Target, a YtkA-like domain-containing protein from Terriglobia: MRKTIVTLMLACAGQLLAGGFYLQLGNPEANAEARKMNAAVVIKAAGCHDPATATVTATAIGMVNGQRRTLPLEVKALGGAGEFALTQQWPKEGKWVIQLVGRNGEQFTNTLIGAGPDGVDRLHAKFDMKAFQKSDVEAMLQ

Starting design, a 65-residue minibinder: QDHKEVKVKVEEKDGYYWIIIFIIRNGVVDWVILGMVPVPAYDENGNELSPKELEEVVRKRYLAQ

Computed backbone of the complex, before any changes:
Amino acid sequence: MRKTIVTLMLACAGQLLAGGFYLQLGNPEANAEARKMNAAVVIKAAGCHDPATATVTATAIGMVNGQRRTLPLEVKALGGAGEFALTQQWPKEGKWVIQLVGRNGEQFTNTLIGAGPDGVDRLHAKFDMKAFQKSDVEAMLQ
Amino acid sequence: QDHKEVKVKVEEKDGYYWIIIFIIRNGVVDWVILGMVPVPAYDENGNELSPKELEEVVRKRYLAQ
Repeated sequence: MRKTIVTLMLACAGQLLAGGFYLQLGNPEANAEARKMNAAVVIKAAGCHDPATATVTATAIGMVNGQRRTLPLEVKALGGAGEFALTQQWPKEGKWVIQLVGRNGEQFTNTLIGAGPDGVDRLHAKFDMKAFQKSDVEAMLQ
Repeated sequence: QDHKEVKVKVEEKDGYYWIIIFIIRNGVVDWVILGMVPVPAYDENGNELSPKELEEVVRKRYLAQ
């Protein structure tokens, strides 16, 4: 069995990743392209596969006046490979969770981000290689 | 006056350490990064790392970048 030496795991794009795939969540104010479009978050695909072949889809799931709402969101590619931005496309009313699905080849990864009228909450984002269940989304909406 | 901090959370789940790394600049979260390494994790000398030691190794690595 090969030992996993943490300080030497640079083969996967400098990430602590045992052959996996995931999305990094960046501050849009630190990215000139993202600032120009008033992005709420920058998304960067990270992993062992070529980032240029990564794709990201986004959906906002929310509760407005006691009714569940689902909105597909447009994800814009940035100039860097595997870099994307997401703008404020959900209503100011209600509470929202953004579900991101990243794909690269046969790999996929899932991220949940809390969202509101003033942007997103990257601090409490959730990550999983499996699709999130409805209960995971409900817990974040509270 | 760039002030960089790194905070790390480690959770063991499903045979992996799930590592959440926060890169903080001037009090603002710059990046949220996920790491995943199989249990057990080792340093470069082959010593097995506890979760707390793993946090510190990861924190130092991302602080140095």

The site centres on the target's strand from Y22 to G26. The binder's third strand runs alongside it, with D30 and V32 making backbone hydrogen bonds to target N27 and L25, and W31 lying across target Q24, L25, G26 and K44. The binder's second strand faces target L123, F127 and D128, while a loop and the helix meet the target's largely hydrophobic N-terminal stretch. All structures and outcomes here are computed predictions; none has been measured. Edits always refer to binder residues.

## Variant 1: positions 22 and 54

F22→W + L54→F is predicted to bind more weakly than the start. The tryptophan still rests on target L123 and adds a hydrogen bond to its backbone, but F54 in the helix loses the leucine's contact with target V6. The binder shifts, and its I20 and V32 leave target F127. Either larger side chain could be responsible.

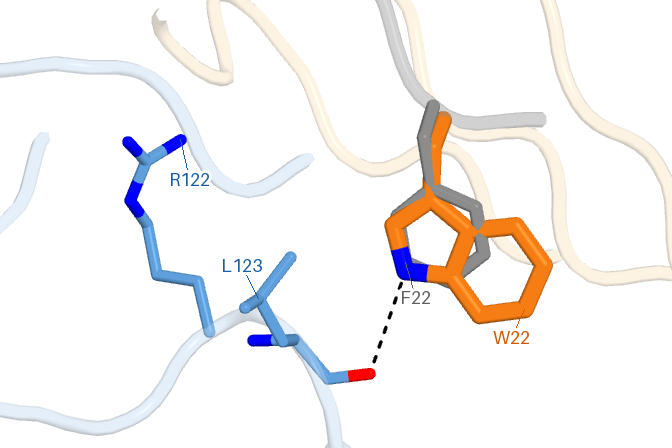
F22→W beside target R122 and L123, with the old side chain gray, the new one orange and target residues blue. Dashes in these pictures mark polar contacts in a single prediction; the discussion ignores those that don't recur across predictions.

## Variant 2: positions 16 and 44

Y16→H + E44→Q ranks worse than the start. Y16, on the second strand, only grazes target A18, and histidine finds no lasting partner. In the loop, replacing the carboxylate with an amide removes a hydrogen bond to target T7, the more obvious loss, though the edits cannot be separated.

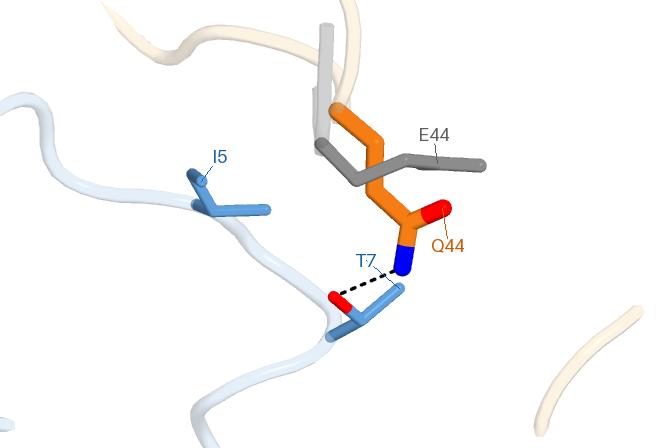
E44→Q with target I5 and T7.

## Variant 3: positions 30, 35 and 58

With D30→E + G35→M + V58→T, the modelled interface deteriorates sharply. E30 adds a hydrogen bond to target N27, and M35 brushes target Y22. In the helix, however, T58 loses the valine's packing against target L16, and the binder shifts. Putting a hydroxyl into that hydrophobic contact is a plausible cause.

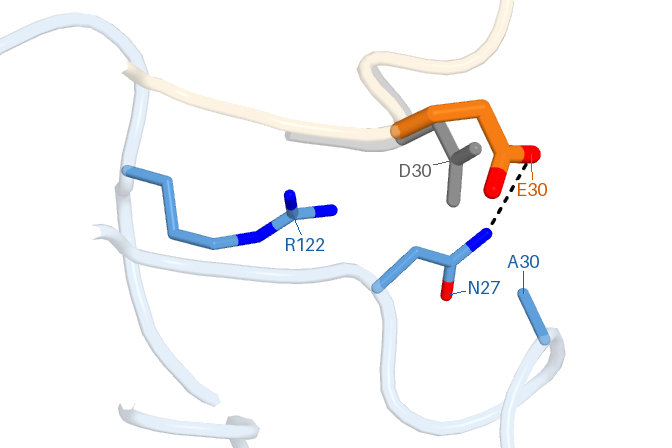
D30→E near target N27, A30 and R122.

## Variant 4: positions 31 to 33

W31→F + V32→M + I33→V is expected to be a much weaker binder. The original residues form the middle of the paired strand, covering target Q24 to G26 and reaching K44, R122 and F127. The variant cannot be placed reliably, so its contacts are unknown, but the result suggests that this segment anchors the complex.

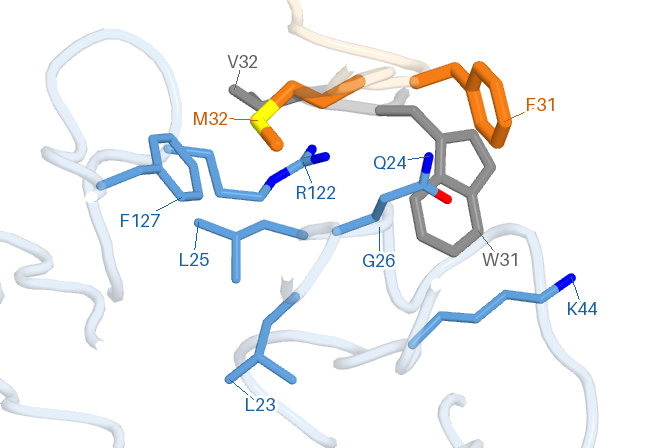
W31→F and V32→M with target L23 to G26, K44, R122 and F127.

## Variant 5: positions 36 and 44

M36→I + E44→D ranks about level with the start, which remains the best design so far. Isoleucine, hydrophobic like methionine, keeps the packing against target M129 and the backbone bonds to target L16 and A18. The shorter D44 loses the hydrogen bond to target T7, so that bond alone probably does not explain variant 2.

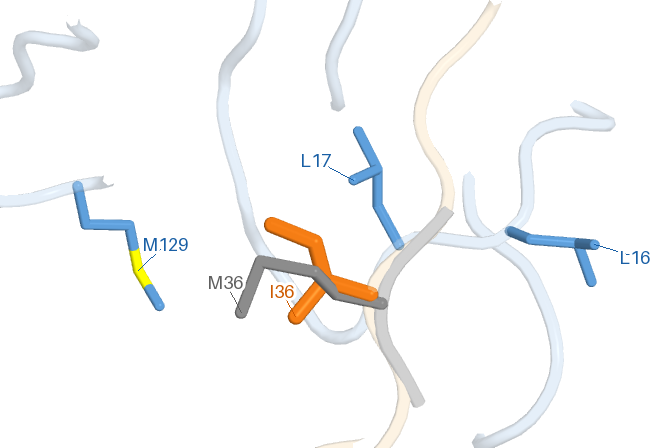
M36→I among target L16, L17 and M129.

## Variant 6: positions 22 and 34

Predicted binding weakens with F22→S + L34→Q. Serine hardly reaches target L123, where the phenylalanine ring sat. Glutamine stays against target F127 but loses the leucine's contacts with target Y22, and the binder moves. Both edits put polar groups against hydrophobic surface, which probably suits it poorly.

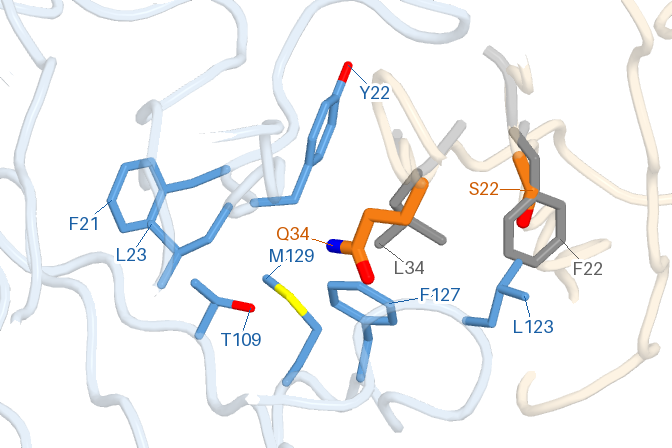
F22→S and L34→Q with target residues including Y22, L123 and F127.

## Variant 7: positions 18, 28 and 61

W18→H + V28→I + R61→L is predicted to bind more tightly, and becomes the best design so far. Where tryptophan leaned on target D128, the smaller histidine sits against target F127 and hydrogen-bonds to its backbone. L61 trades the arginine's bonds to the backbone of target M9 and G14 for packing on target T7, while keeping target L10. Position 28 only skims target N27 either way. The new histidine bond is an attractive explanation, but all three edits go forward together.

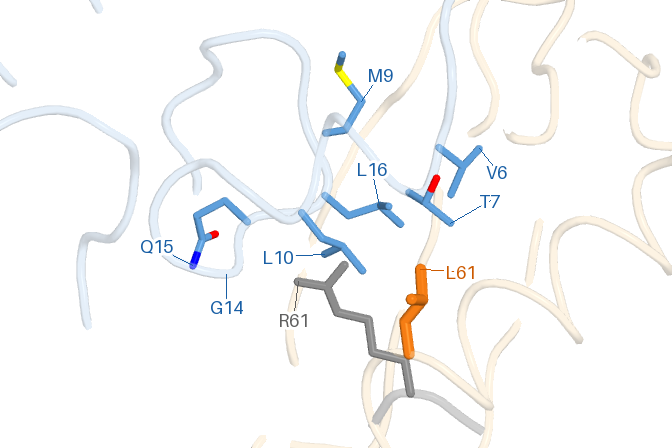
R61→L beside target T7, M9, L10 and G14.

## Variant 8: positions 18 and 30

H18→W + D30→N ranks worse than variant 7. Restoring tryptophan removes the hydrogen bond to target F127 and leaves only glancing contacts there. N30 keeps its backbone pairing with target N27 and adds another bond to it, but loses one to target R122. This supports a role for H18 without isolating it.

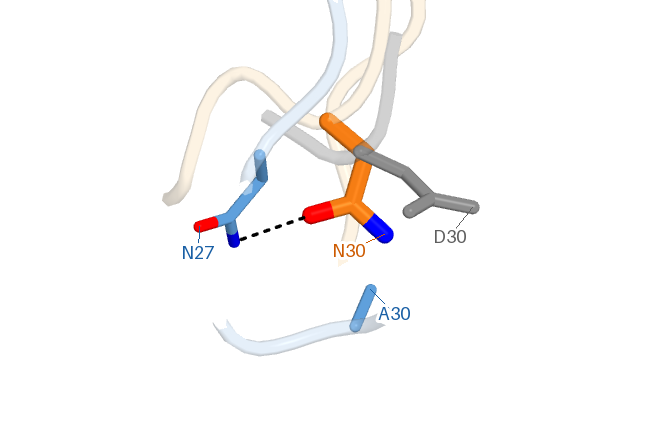
D30→N next to target N27 and A30.

## Variant 9: positions 42 and 62

The modelled interface deteriorates with Y42→I + Y62→F. In the loop, Y42 lies against target K3 and T4 and pairs its backbone with target T4 and V6; isoleucine only brushes that stretch. In the helix, F62 loses both the tyrosine's bond to the backbone of target L16 and its contact with target L10. Both edits appear to loosen the hold on the target's N-terminus.

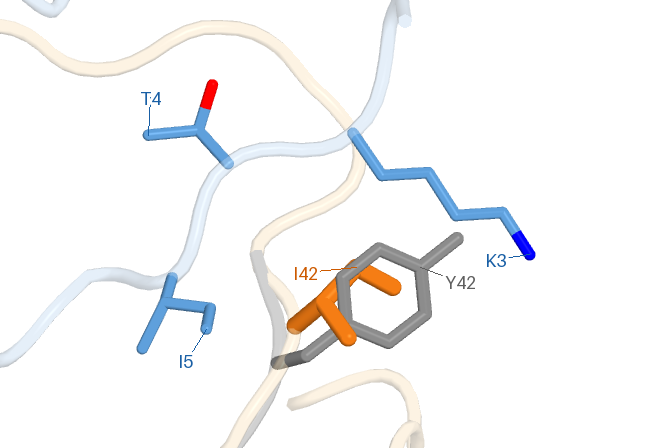
Y42→I alongside target K3, T4 and I5.

## Variant 10: positions 29, 34 and 36

V29→R + L34→M + M36→H ranks far worse. R29 keeps the valine's contacts, and M34 adds packing on target Y22. H36 gains hydrogen bonds to target L16, A18 and Y22 but leaves target F127 and D128, while binder H18 loses its bond to target F127 and binder I20 its packing there. The new bonds apparently cannot make up for disturbing that patch.

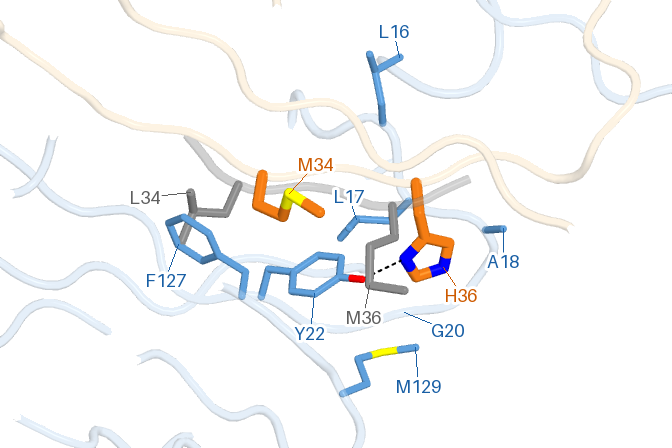
L34→M and M36→H amid target L16, A18, Y22, F127 and M129.

## Variant 11: positions 42 and 43

Y42→R + D43→K is expected to be a weaker binder. Arginine rests on target I5 but gives up the backbone pairing with target T4 and V6, and K43 loses the aspartate's faint contact with target I5. The binder also shifts. Added positive charge may be unwelcome near target R2 and K3, although losing the tyrosine, as in variant 9, could be enough.

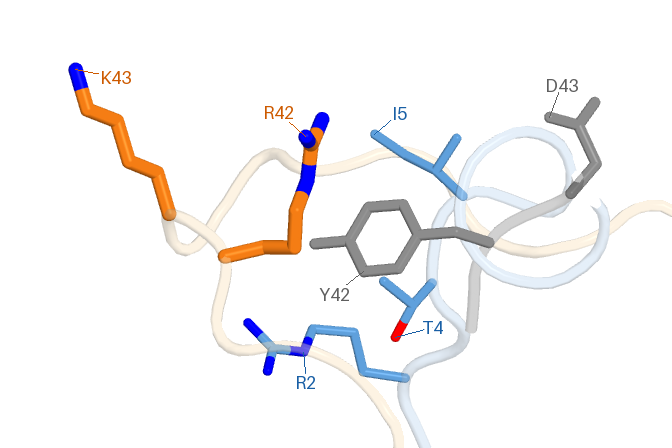
Y42→R and D43→K near target R2, T4 and I5, with the old binder laid onto the new pose.

## Variant 12: positions 21, 31 and 62

I21→L + W31→T + Y62→W is predicted to bind much more weakly. The broad indole of W31 spans target Q24, L25, G26, V42 and K44, whereas threonine reaches only Q24. L21 loses a marginal contact with target L16, and W62 packs there without the tyrosine's hydrogen bond. Losing the indole is the likeliest cause, consistent with variant 4, though W31 never changes alone.

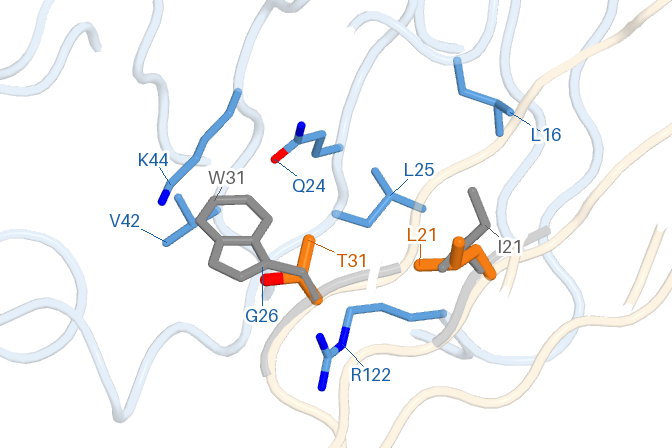
W31→T and I21→L with target L16, Q24 to G26, V42 and K44.

## Variant 13: positions 40 and 41

P40→M + A41→Q ranks worse. The original loop residues lightly touch the target around T4, and neither longer replacement finds a steady partner. Such small contacts explain little. Proline and alanine may instead help shape the loop, since binder P38 also comes away from target T4.

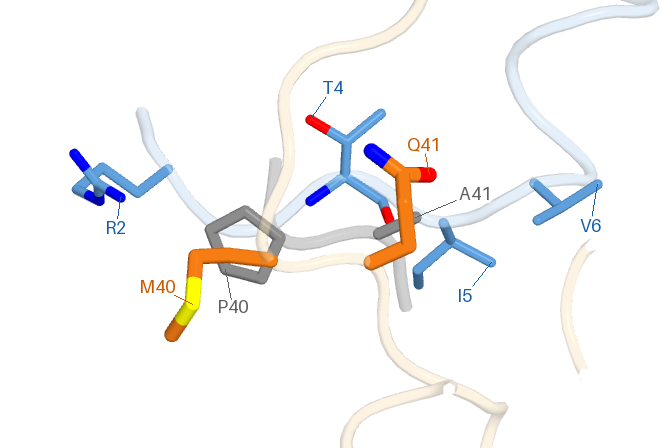
P40→M and A41→Q beside target R2, T4, I5 and V6.

## Variant 14: positions 19 and 32

With I19→L + V32→Y, the modelled interface deteriorates badly. Position 19 stays against target L16. Y32 keeps the backbone pairing with target L25 and adds packing and a hydrogen bond at target L123. Yet binder H18 loses its bond to target F127, and binder I20 its packing there, suggesting that the large ring makes its contacts at its neighbours' expense.

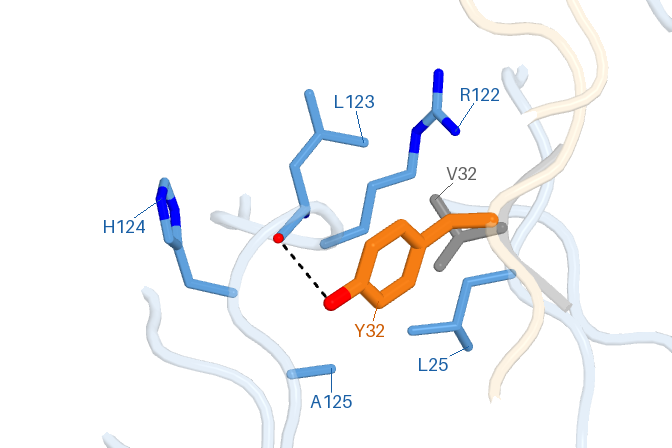
V32→Y with target L25 and R122 to A125.

## Variant 15: positions 30 and 61

D30→E + L61→R is expected to be a stronger binder, and replaces variant 7 as the best design so far. Glutamate, one methylene longer, keeps the backbone pairing with target N27 and adds a hydrogen bond to it, while losing one to target R122. Binder L34 now pairs with the backbone of target L23, extending the sheet. The restored R61 loses the leucine's packing and only grazes the target, so E30 seems the likelier contributor.

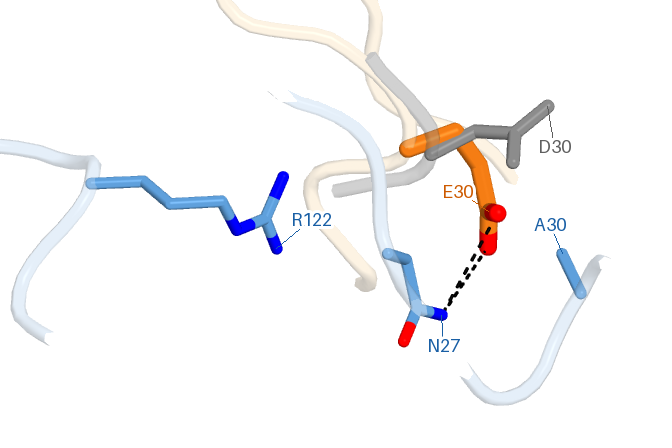
D30→E with target N27, A30 and R122.

## Variant 16: positions 35 and 52

G35→M + K52→E ranks better than variant 15, and both edits carry forward. Glycine has no side chain to offer target Y22, while methionine lies against its ring as the binder shifts. Position 52, in the helix, has no lasting target contact with either charge, so the added packing is the simpler explanation. With E30 and M35 now both accepted, V58→T looks more suspect in variant 3, although the background differs.

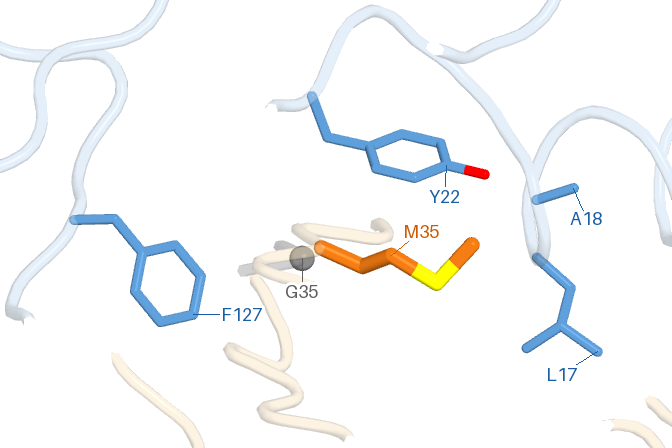
G35→M among target L17, A18, Y22 and F127.

## Variant 17: positions 14, 20 and 22

D14→T + I20→M + F22→L is predicted to bind far more weakly than variant 16. Beforehand, D14 forms a salt bridge with target K130 while sitting near the like-charged target D128, and I20 and F22 cover target F127 and L123. Afterwards no dependable arrangement emerges, so the damage cannot be assigned to any one edit.

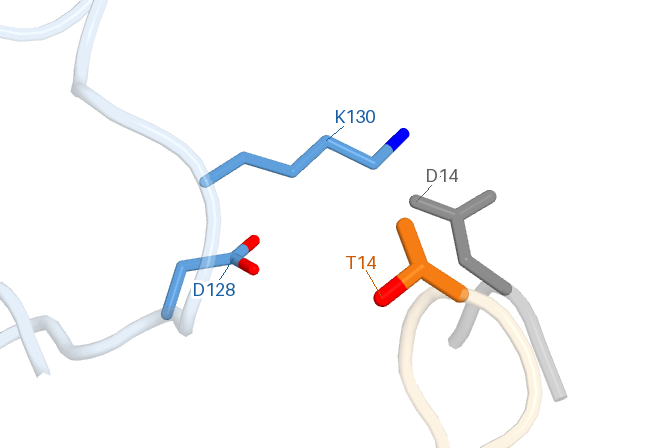
D14→T near target D128 and K130, with the variant laid onto the earlier design's pose.

## Variant 18: positions 14 and 38

D14→N + P38→V leaves the ranking essentially unchanged and is not kept. Neutral asparagine gives up both the attraction to target K130 and the repulsion from target D128, which may cancel. Position 38 makes no steady contact before or after. D14 thus looks dispensable, pointing to the hydrophobic edits as the likelier trouble in variant 17.

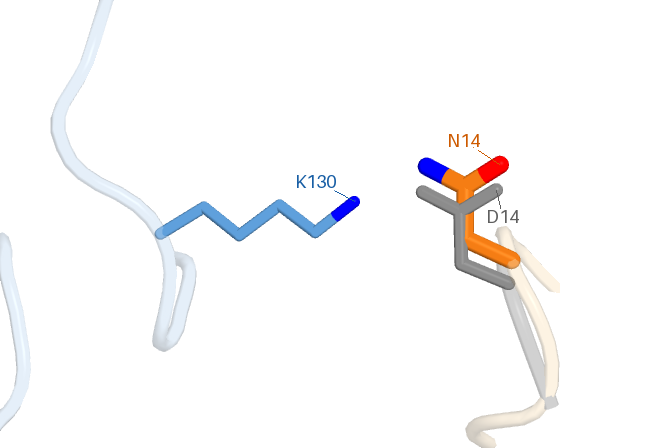
D14→N beside target K130.

## The final design and what the target wants

The best design overall is variant 16: QDHKEVKVKVEEKDGYYHIIIFIIRNGIVEWVILMMVPVPAYDENGNELSPEELEEVVRKRYLAQ

It carries W18→H + V28→I + D30→E + G35→M + K52→E, ranks far better than the start, and has a confidently predicted interface.

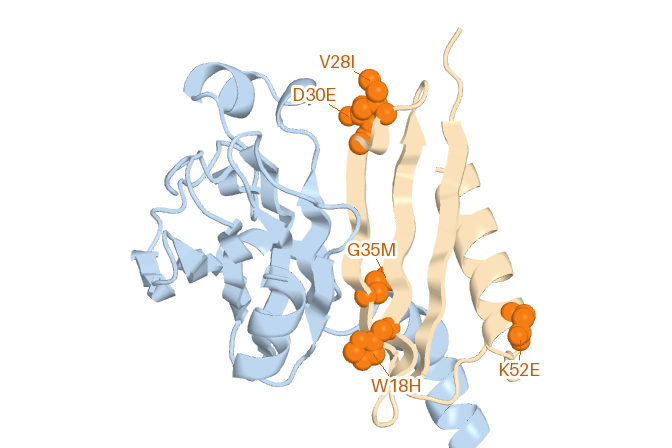
The final complex, with the target pale blue, the binder pale orange and side chains that differ from the start as orange spheres.

The predictions favor a binder strand paired with the target's own, with binder positions 30, 32 and 34 bonding to the backbone of target N27, L25 and L23. Along it they favor glutamate at 30, a broad tryptophan at 31, a compact valine at 32, methionine at 35 against target Y22, and hydrophobic side chains at 34 and 36.

They also favor keeping target F127 and L123 covered, with binder H18 supplying a hydrogen bond and binder I20 and F22 the packing. The binder's loop at 40 to 43, V58 and Y62 seem best left alone, even though they are not among the main final contacts.

The changes to avoid are shrinking 31, adding bulk at 32, and making hydrophobic contacts polar. Extra hydrogen bonds do not rescue the variants that disturb the packing around target F127. Since every variant combines edits, each of these preferences remains an inference.